The target is a DUF6894 domain-containing protein from Rhizobium sp. BK313, or possibly one domain of it: MTKVFFTTTDKDGVIVGDTGYDYPDLIAAIAQAKATLAEMASDNIPLQAGDVLSVSIENVRRDTVATMRLVFQIEFPTSAV

The starting binder is an antibody Fv: VH: QVQLQQSDAELVKPGASVKISCKASGYDLFSSYMHWAKQKPEQGLEWIGYIFNLVGYEKYNEKFKGKATLTADKSSSTAYMQLNSLTSEDSAVYFCKRSEQDHWGQGTTLTVSS VL: DIQMTQSPASLSVSVGETVTITCRASENIYNIEAWYQQKQGKSPQLLVYATSNLADGVPSRFSGSGSGTQYSLKINSLQSEDFGSYYCQHRHGGARTFGGGTRLEIK

Predicted starting complex, target first:
């Protein structure tokens, strides 16, 4: 078991989790963070171009050991003549 | 299959507190937002707030700050709403709702008798 | 807080008629707007999300439209099962504010 903390970031700010949670390993914590990021994307609609949502995983010393980001972008093709 | 099962109806006296539960199954409550809404008899819906369990974040409609407290328990997959200092204005049906998905609890009727 | 002003508060119409319910937001909500139907004694059910997208299983006689501060729900060829209450909702900025509701009664 490893204890981790989560920090989330969206367009409205950073929320630092104060409670540590136990997971079998970092891969399990990443799975939790992936599921969370999907729910955050749903709740932050509509996204604007350049919006970034993130979930960071921290160890017990509050060092970041992984960060997952969703980046929303709109790309328009260059017009051709 | 997602299901939100709320606690049974409550009859309470003015000035008391009550804690309404919402047990989630079929998805991970901890990765989600849980919203709560109030509906007085023959009146509209009011959003109370939500809890985002992963980071322990709560957002409230200003009208309900100090009235409602939202919590959740990971091990039992249950969200809670506590209502304090009850008055007859708090008599209503209360719903829990998963985030943006259309998954609602069945409602909990609260009656505050004067 | 963003306010949602919904009209009319009630409406009595015959089966087969067309109904339009409107909702005005106190500021731009950028199409982050939904409509719910609620039958008496039941939980609300989503009809429309993101202004114009029908939720799964919703009949095509329902349609949503709008932008900025003005939004509407239209019901074509009203059916007897369509009576009940209708609510608009904004979801902008993490808040979830409902309109005052429209009670739709079948004549």
């Amino acid at each position: 078991m490893t204890k981790v903390f989560f920090t989330t970031t969206d367009k409205d700010g950073v929320i630092v989790g104060d409670t540590g949670y136990d997971y079998p390993d970092l891969i399990a914590a990443i799975a939790q963070a992936k599921a969370t990021l999907a729910e955050m994307a749903s709740d932050n609609i509509p996204l604007q171009a350049g919006d970034v949502l993130s979930v960071s995983i921290e160890n017990v010393r509050r060092d970041t050991v992984a960060t997952m980001r969703l980046v929303f972008q709109i790309e328009f093709p260059t017009s051709a003549v | 299959q997602v299901q939100l099962q709320q606690s049974d109806a409550e009859l309470v006296k003015p000035g008391a507190s009550v804690k309404i539960s919402c047990k989630a199954s079929g998805y991970d409550l901890f990765s989600s937002y849980m919203h709560w809404a109030k509906q007085k008899p023959e009146q509209g819906l009011e959003w109370i707030g939500y809890i985002f369990n992963l980071v322990g974040y709560e957002k409230y409609n200003e009208k309900f700050k100090g009235k409602a407290t939202l919590t959740a328990d990971k091990s039992s997959s249950t969200a809670y709403m506590q209502l304090n200092s009850l008055t007859s204005e708090d008599s209503a049906v209360y719903f829990c709702k998963r985030s943006e998905q259309d998954h609602w609890g069945q409602g909990t009727t609260l009656t505050v008798s004067s | 807080d963003i306010q949602m002003t919904q009209s009319p508060a009630s409406l009595s119409v015959s089966v087969g008629e067309t109904v339009t319910i409107t909702c005005r937001a106190s500021e731009n909500i950028y199409n982050i707007e939904a409509w719910y139907q609620q039958k008496q004694g039941k939980s609300p059910q989503l009809l429309v999300y993101a202004t114009s997208n029908l939720a799964d299983g919703v009949p095509s006689r329902f349609s949503g439209s709008g932008s900025g501060t003005q939004y509407s729900l239209k019901i074509n060829s009203l059916q007897s099962e369509d009576f009940g209450s209708y609510y608009c909702q904004h979801r902008h900025g993490g808040a979830r504010t409902f309109g005052g509701g429209t009670r739709l009664e079948i004549k």

The site centers on a target helix carrying Gln32, Thr36, Glu39, Met40 and Asp43. Beside it lie strand residues Phe6, Thr8, Ile15 and Tyr21, and loops containing Asp10, Asp12, Ile45 and Pro46. Binder residues take H: for the heavy chain and L: for the light, numbered sequentially along each chain, while target residues have no prefix. Every structure and outcome here is a computer prediction, not a measurement.

## Design 1: H:Tyr57

Mutating H:Tyr57 to Val in CDR-H2 is disfavored by the calculation. The tyrosine rests against Ile15, and with valine the complex has no reliable placement. The shorter side chain probably cannot reach that hydrophobic partner.

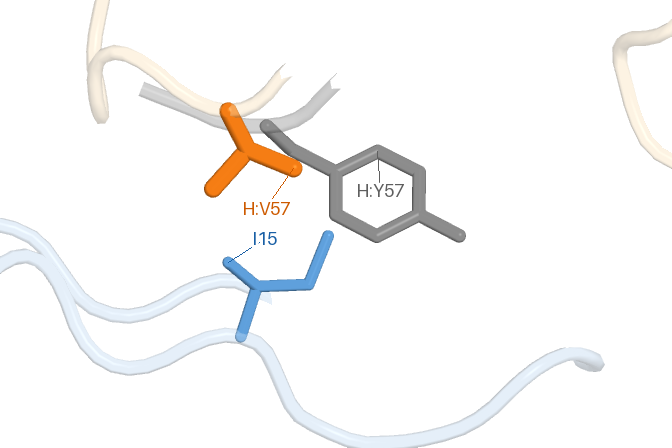
H:Tyr57 to Val beside Ile15, with the old side chain gray, the new one orange and target residues blue. In every panel, a dashed line is a polar contact in that particular model; the text counts only contacts that most of the models share.

## Design 2: H:Tyr33

H:Tyr33 to Asn, in CDR-H1, underperforms the starting design in silico. Tyrosine lies against Met40 and Asp43 on the helix, whereas the asparagine variant cannot be docked with confidence. A small amide is likely a poor substitute for a broad ring over methionine.

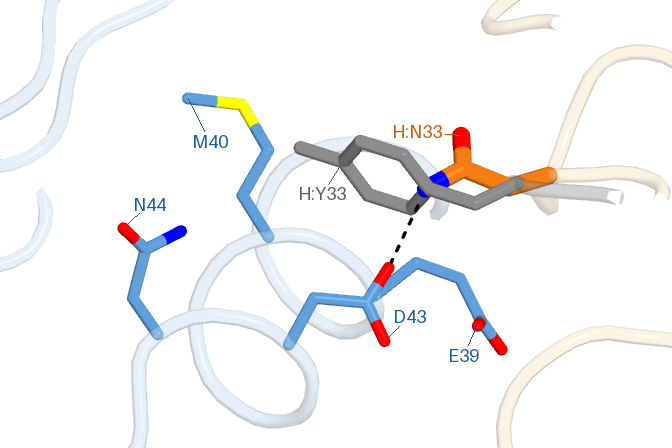
H:Tyr33 to Asn near Glu39, Met40, Asp43 and Asn44.

## Design 3: H:Tyr33 and L:Arg96

With H:Tyr33 to Pro and L:Arg96 to Tyr, predicted affinity is much lower. The pair removes both the ring over Met40 and the CDR-L3 arginine's salt bridge to Asp43, and the binding mode becomes uncertain. Either mutation could be responsible.

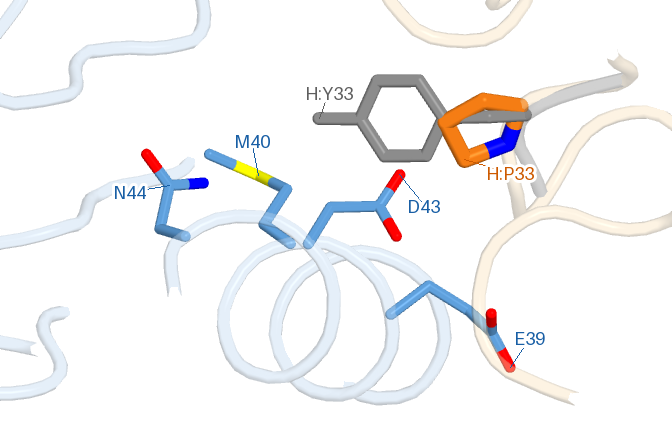
H:Tyr33 to Pro, overlaid on the earlier pose, with Glu39, Met40, Asp43 and Asn44.

## Design 4: H:Val55

The calculation strongly disfavors H:Val55 to Phe. This CDR-H2 valine nestles among Phe6, Thr8, Ile15 and Gly17, and no convincing arrangement emerges with phenylalanine. Both side chains are hydrophobic, so the likely problem is too much bulk.

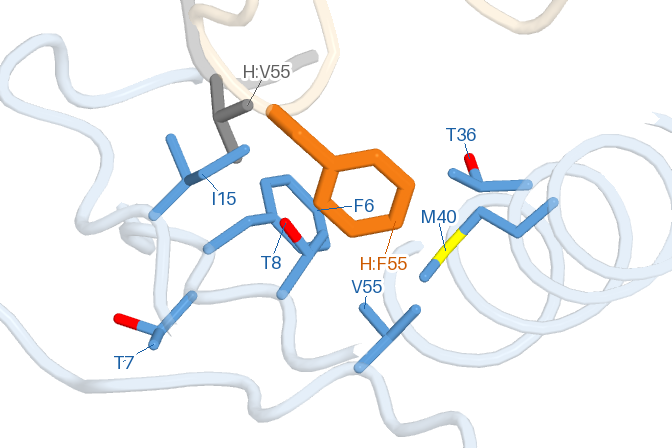
H:Val55 to Phe, overlaid on the earlier pose, with target residues including Phe6, Thr8 and Ile15.

## Design 5: H:Leu54

Next door, H:Leu54 to Thr is computed to be very unfavorable. Leucine fits against Phe6, Gln32 and Thr36, where sheet meets helix. Shorter, more polar threonine would probably leave that space underfilled, and the model cannot settle on a pose.

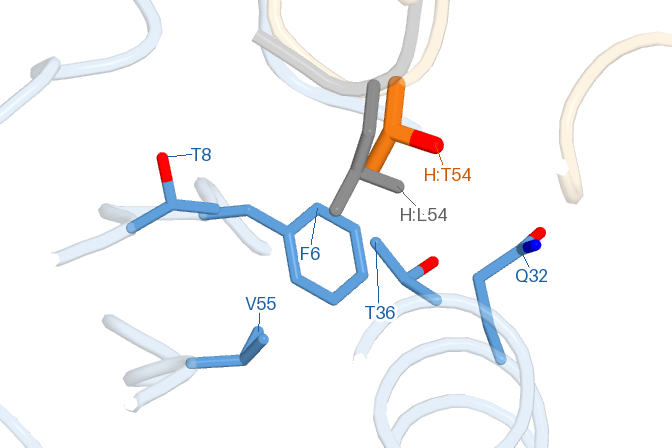
H:Leu54 to Thr, overlaid on the earlier pose, with Phe6, Thr8, Gln32, Thr36 and the target's Val55.

## Design 6: H:Glu100 and L:Arg96

Combining H:Glu100 to Pro with L:Arg96 to Ile underperforms by a wide margin in silico. The CDR-H3 glutamate touches Ser42 and Asp43, putting two negative charges close together. Removing it might relieve repulsion, but proline constrains the backbone and isoleucine cannot keep the arginine's salt bridge to Asp43. The resulting pose is unreliable, and the two effects cannot be separated.

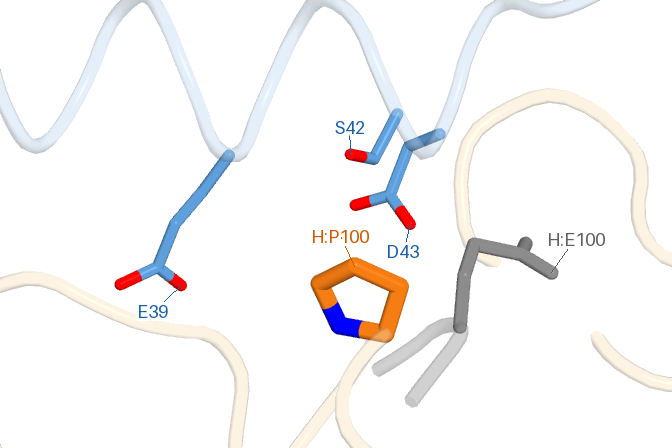
H:Glu100 to Pro near Glu39, Ser42 and Asp43.

## Design 7: H:Phe52

Predicted affinity is lower for H:Phe52 to Thr. The CDR-H2 ring covers Thr8, Thr36 and Met40, while threonine makes no lasting contact. Asp12 picks up packing from H:Tyr57 and a salt bridge from H:Lys59, apparently too little compensation. The starting design remains the best design so far.

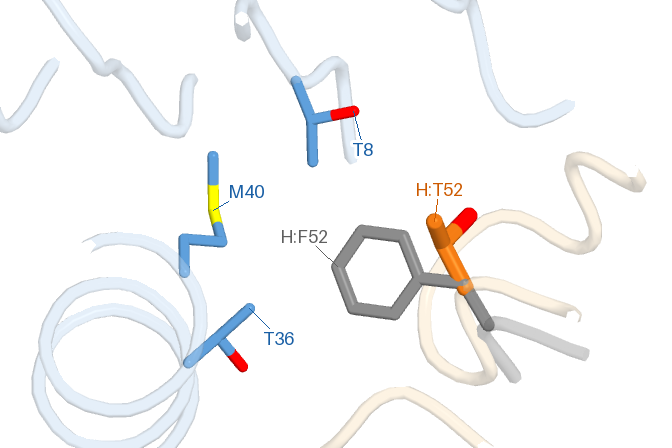
H:Phe52 to Thr facing Thr8, Thr36 and Met40.

## Design 8: H:Tyr33

H:Tyr33 to Leu is strongly disfavored by the calculation. The packing on Met40 and Asp43 again gives way to an ill-defined complex. Since neither asparagine nor leucine substitutes well, tyrosine's size and flat shape may matter more than hydrophobicity alone.

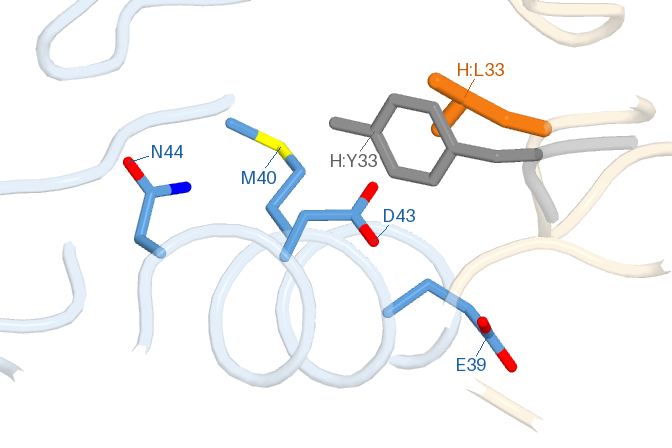
H:Tyr33 to Leu near Glu39, Met40, Asp43 and Asn44.

## Design 9: H:Phe30

H:Phe30 to Ile, in CDR-H1, greatly outperforms the starting design in silico. Phenylalanine touches Tyr21, while isoleucine touches both Tyr21 and Gln32. Backbone hydrogen bonds to Tyr21 appear from H:Asn53 and H:Leu54, and H:His35 hydrogen-bonds to Asp43. The smaller side chain may let the neighboring loop settle closer. This becomes the best design so far.

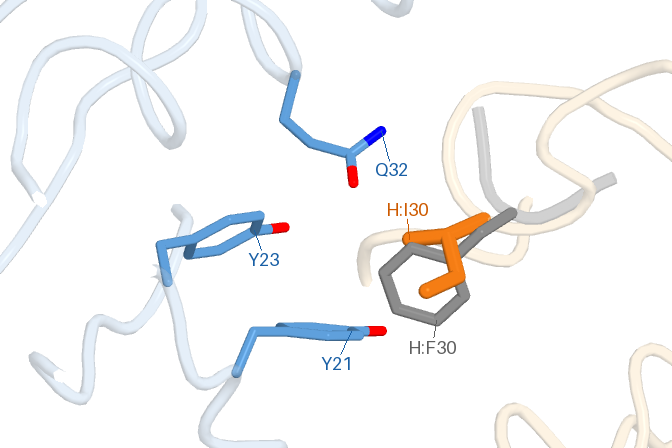
H:Phe30 to Ile with Tyr21, Tyr23 and Gln32.

## Design 10: H:Gly56 and L:Ile32

Adding H:Gly56 to Asp and L:Ile32 to Tyr is computed to be favorable. In CDR-H2, aspartate hydrogen-bonds to Thr19 where glycine had no stable contact. In CDR-L1, isoleucine was touching only Pro46, and the larger tyrosine spans Ile45 and Pro46. Framework residue H:Lys74 also gains a hydrogen bond to Tyr21. Either mutation may contribute, and both are carried forward.

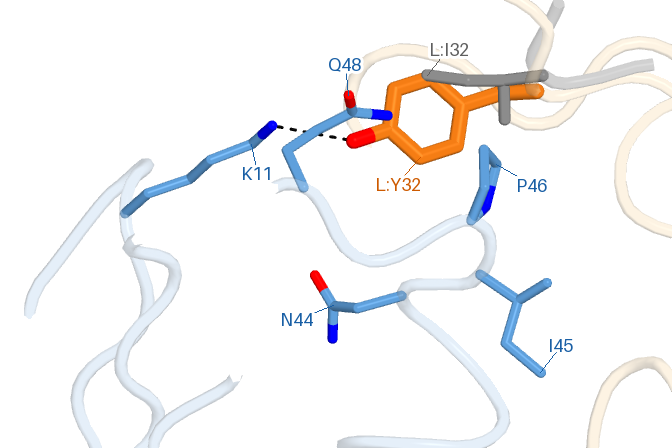
L:Ile32 to Tyr, with the old binder overlaid on the new pose, near Lys11, Asn44, Ile45, Pro46 and Gln48.

## Design 11: H:Ser32

For H:Ser32 to Asp, predicted affinity is far lower than for the best design so far. The CDR-H1 serine sits against Glu39, so aspartate brings two carboxylates together. H:Arg98 loses its salt bridge to Glu39 and H:Lys74 its hydrogen bond to Tyr21, although H:Tyr50 gains one to Asp43. Repulsion is the likely cause, and serine stays.

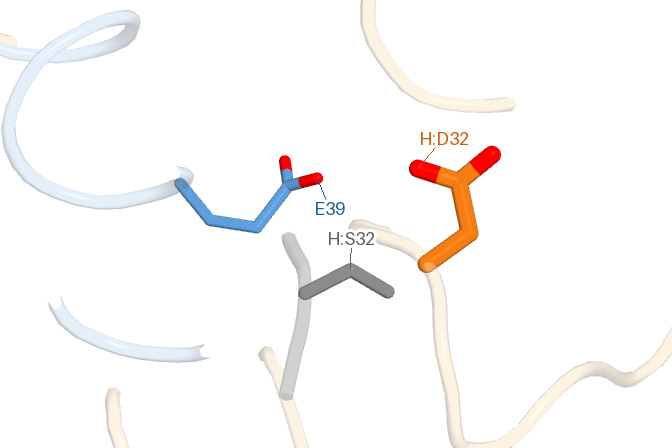
H:Ser32 to Asp beside Glu39.

## Design 12: L:Gly94

The calculation favors L:Gly94 to Arg in CDR-L3. Glycine has no consistent target contact, but arginine forms a salt bridge with Asp10, lies along Asp12 and Ile15, and hydrogen-bonds to the Gly13 backbone. A long, positive side chain seems well matched to this acidic loop. H:Ser99 now also touches Glu39, and L:Tyr32 reaches Lys11. Despite losing the L:Arg96 salt bridge to Asp43, this is the new best design so far.

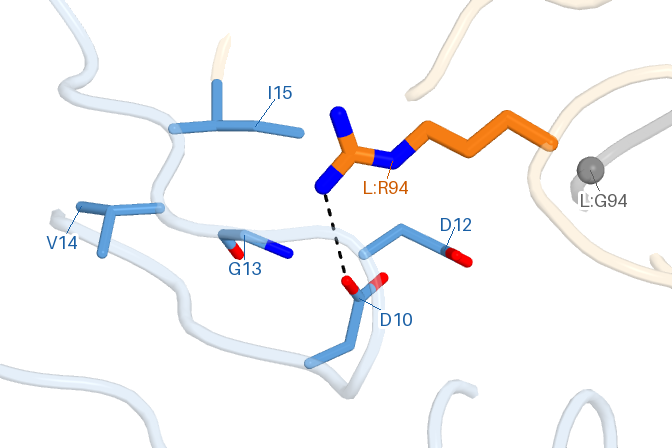
L:Gly94 to Arg with Asp10, Asp12, Gly13, Val14 and Ile15.

## Design 13: H:Leu54

H:Leu54 to Tyr falls far behind design 12 in silico. Leucine contacts Phe6, Tyr21, Gln32 and Thr36, but tyrosine keeps only the packing on Tyr21, and the binder shifts. New contacts form with Gln32, Glu39 and Asp43, while CDR-H1 loses the H:Asp28 hydrogen bond to Gln32 and packing on Tyr21 and Ala35. Together with the threonine result, this suggests a space sized for leucine, which is retained.

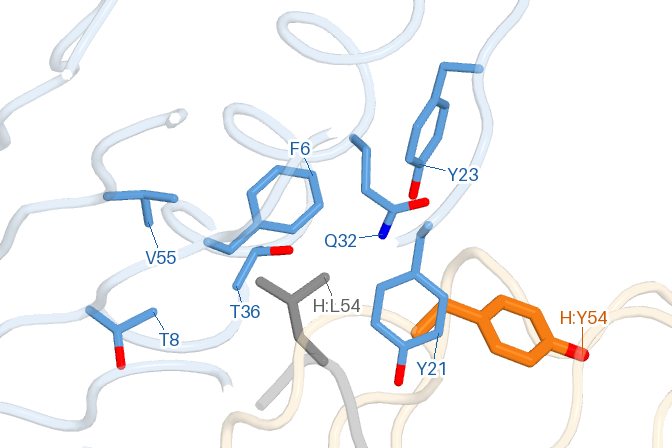
H:Leu54 to Tyr with target residues including Phe6, Tyr21, Gln32 and Thr36.

## Design 14: H:Asp56 and H:Arg98

Pairing H:Asp56 to Tyr with H:Arg98 to Val is computed to be highly unfavorable. Tyrosine only grazes Thr19, where aspartate made a hydrogen bond, and valine gives up the CDR-H3 salt bridge to Glu39. H:Leu54 also loses hold of Tyr21. New polar contacts from H:Tyr27 to Glu39 and from the light-chain arginines to Asp43 apparently cannot compensate. The individual costs are unknown, and neither mutation is kept.

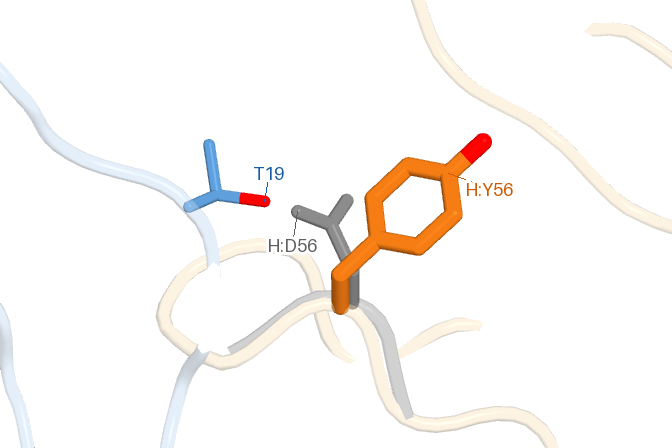
H:Asp56 to Tyr beside Thr19.

## Design 15: H:Tyr57 and L:Tyr32

Predicted affinity is much lower with H:Tyr57 to Trp and L:Tyr32 to Leu. Tryptophan still touches Ile15. Leucine keeps Ile45 and Pro46, but loses Lys11 and tyrosine's hydrogen bond to the Pro46 backbone. Salt bridges form from L:Arg94 to Asp12 and L:Arg96 to Asp43, while heavy-chain contacts with Phe6, Glu39 and Asp43 drop away. These losses may explain the result, though neither mutation can be singled out.

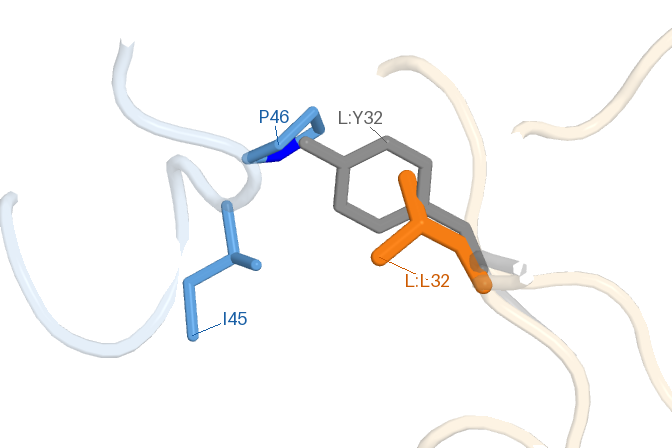
L:Tyr32 to Leu, with the old binder overlaid on the new pose, beside Ile45 and Pro46.

## The final design

Design 12 is the overall best, combining H:Phe30 to Ile, H:Gly56 to Asp, L:Ile32 to Tyr and L:Gly94 to Arg. Its interface is modelled with confidence, and its predicted affinity is much higher than at the start.

Its sequence is: VH: QVQLQQSDAELVKPGASVKISCKASGYDLISSYMHWAKQKPEQGLEWIGYIFNLVDYEKYNEKFKGKATLTADKSSSTAYMQLNSLTSEDSAVYFCKRSEQDHWGQGTTLTVSS VL: DIQMTQSPASLSVSVGETVTITCRASENIYNYEAWYQQKQGKSPQLLVYATSNLADGVPSRFSGSGSGTQYSLKINSLQSEDFGSYYCQHRHGRARTFGGGTRLEIK

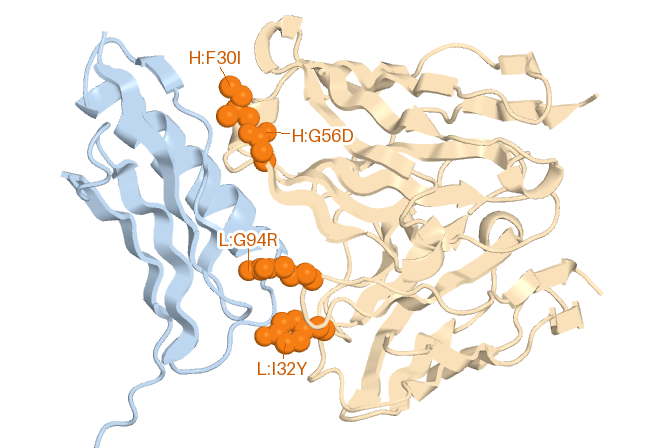
The final complex, with the target pale blue, the binder pale orange and side chains that differ from the start as orange spheres.

## What this target wants

The predictions favor a closely fitted hydrophobic core: aromatic rings at H:Tyr33 and H:Phe52 over Met40, medium-sized aliphatic side chains at H:Leu54 and H:Val55 against Phe6, and H:Tyr57 reaching Ile15. Beside Tyr21 and Gln32, they strongly prefer H:Ile30 to phenylalanine.

Around that core, they favor complementary charges and hydrogen bonds. L:Arg94 meets the acidic Asp10 loop, and small, neutral H:Ser32 sits beside Glu39. The best design also pairs H:Arg98 with Glu39, H:Asp56 with Thr19 and L:Tyr32 with Ile45 and Pro46, though these binder residues were only changed alongside others.

The calculations argue against shrinking the rings at H:Tyr33, H:Phe52 or H:Tyr57, forcing a ring in at H:Leu54 or H:Val55, swapping H:Leu54 for a small polar residue, and placing a negative charge next to Glu39.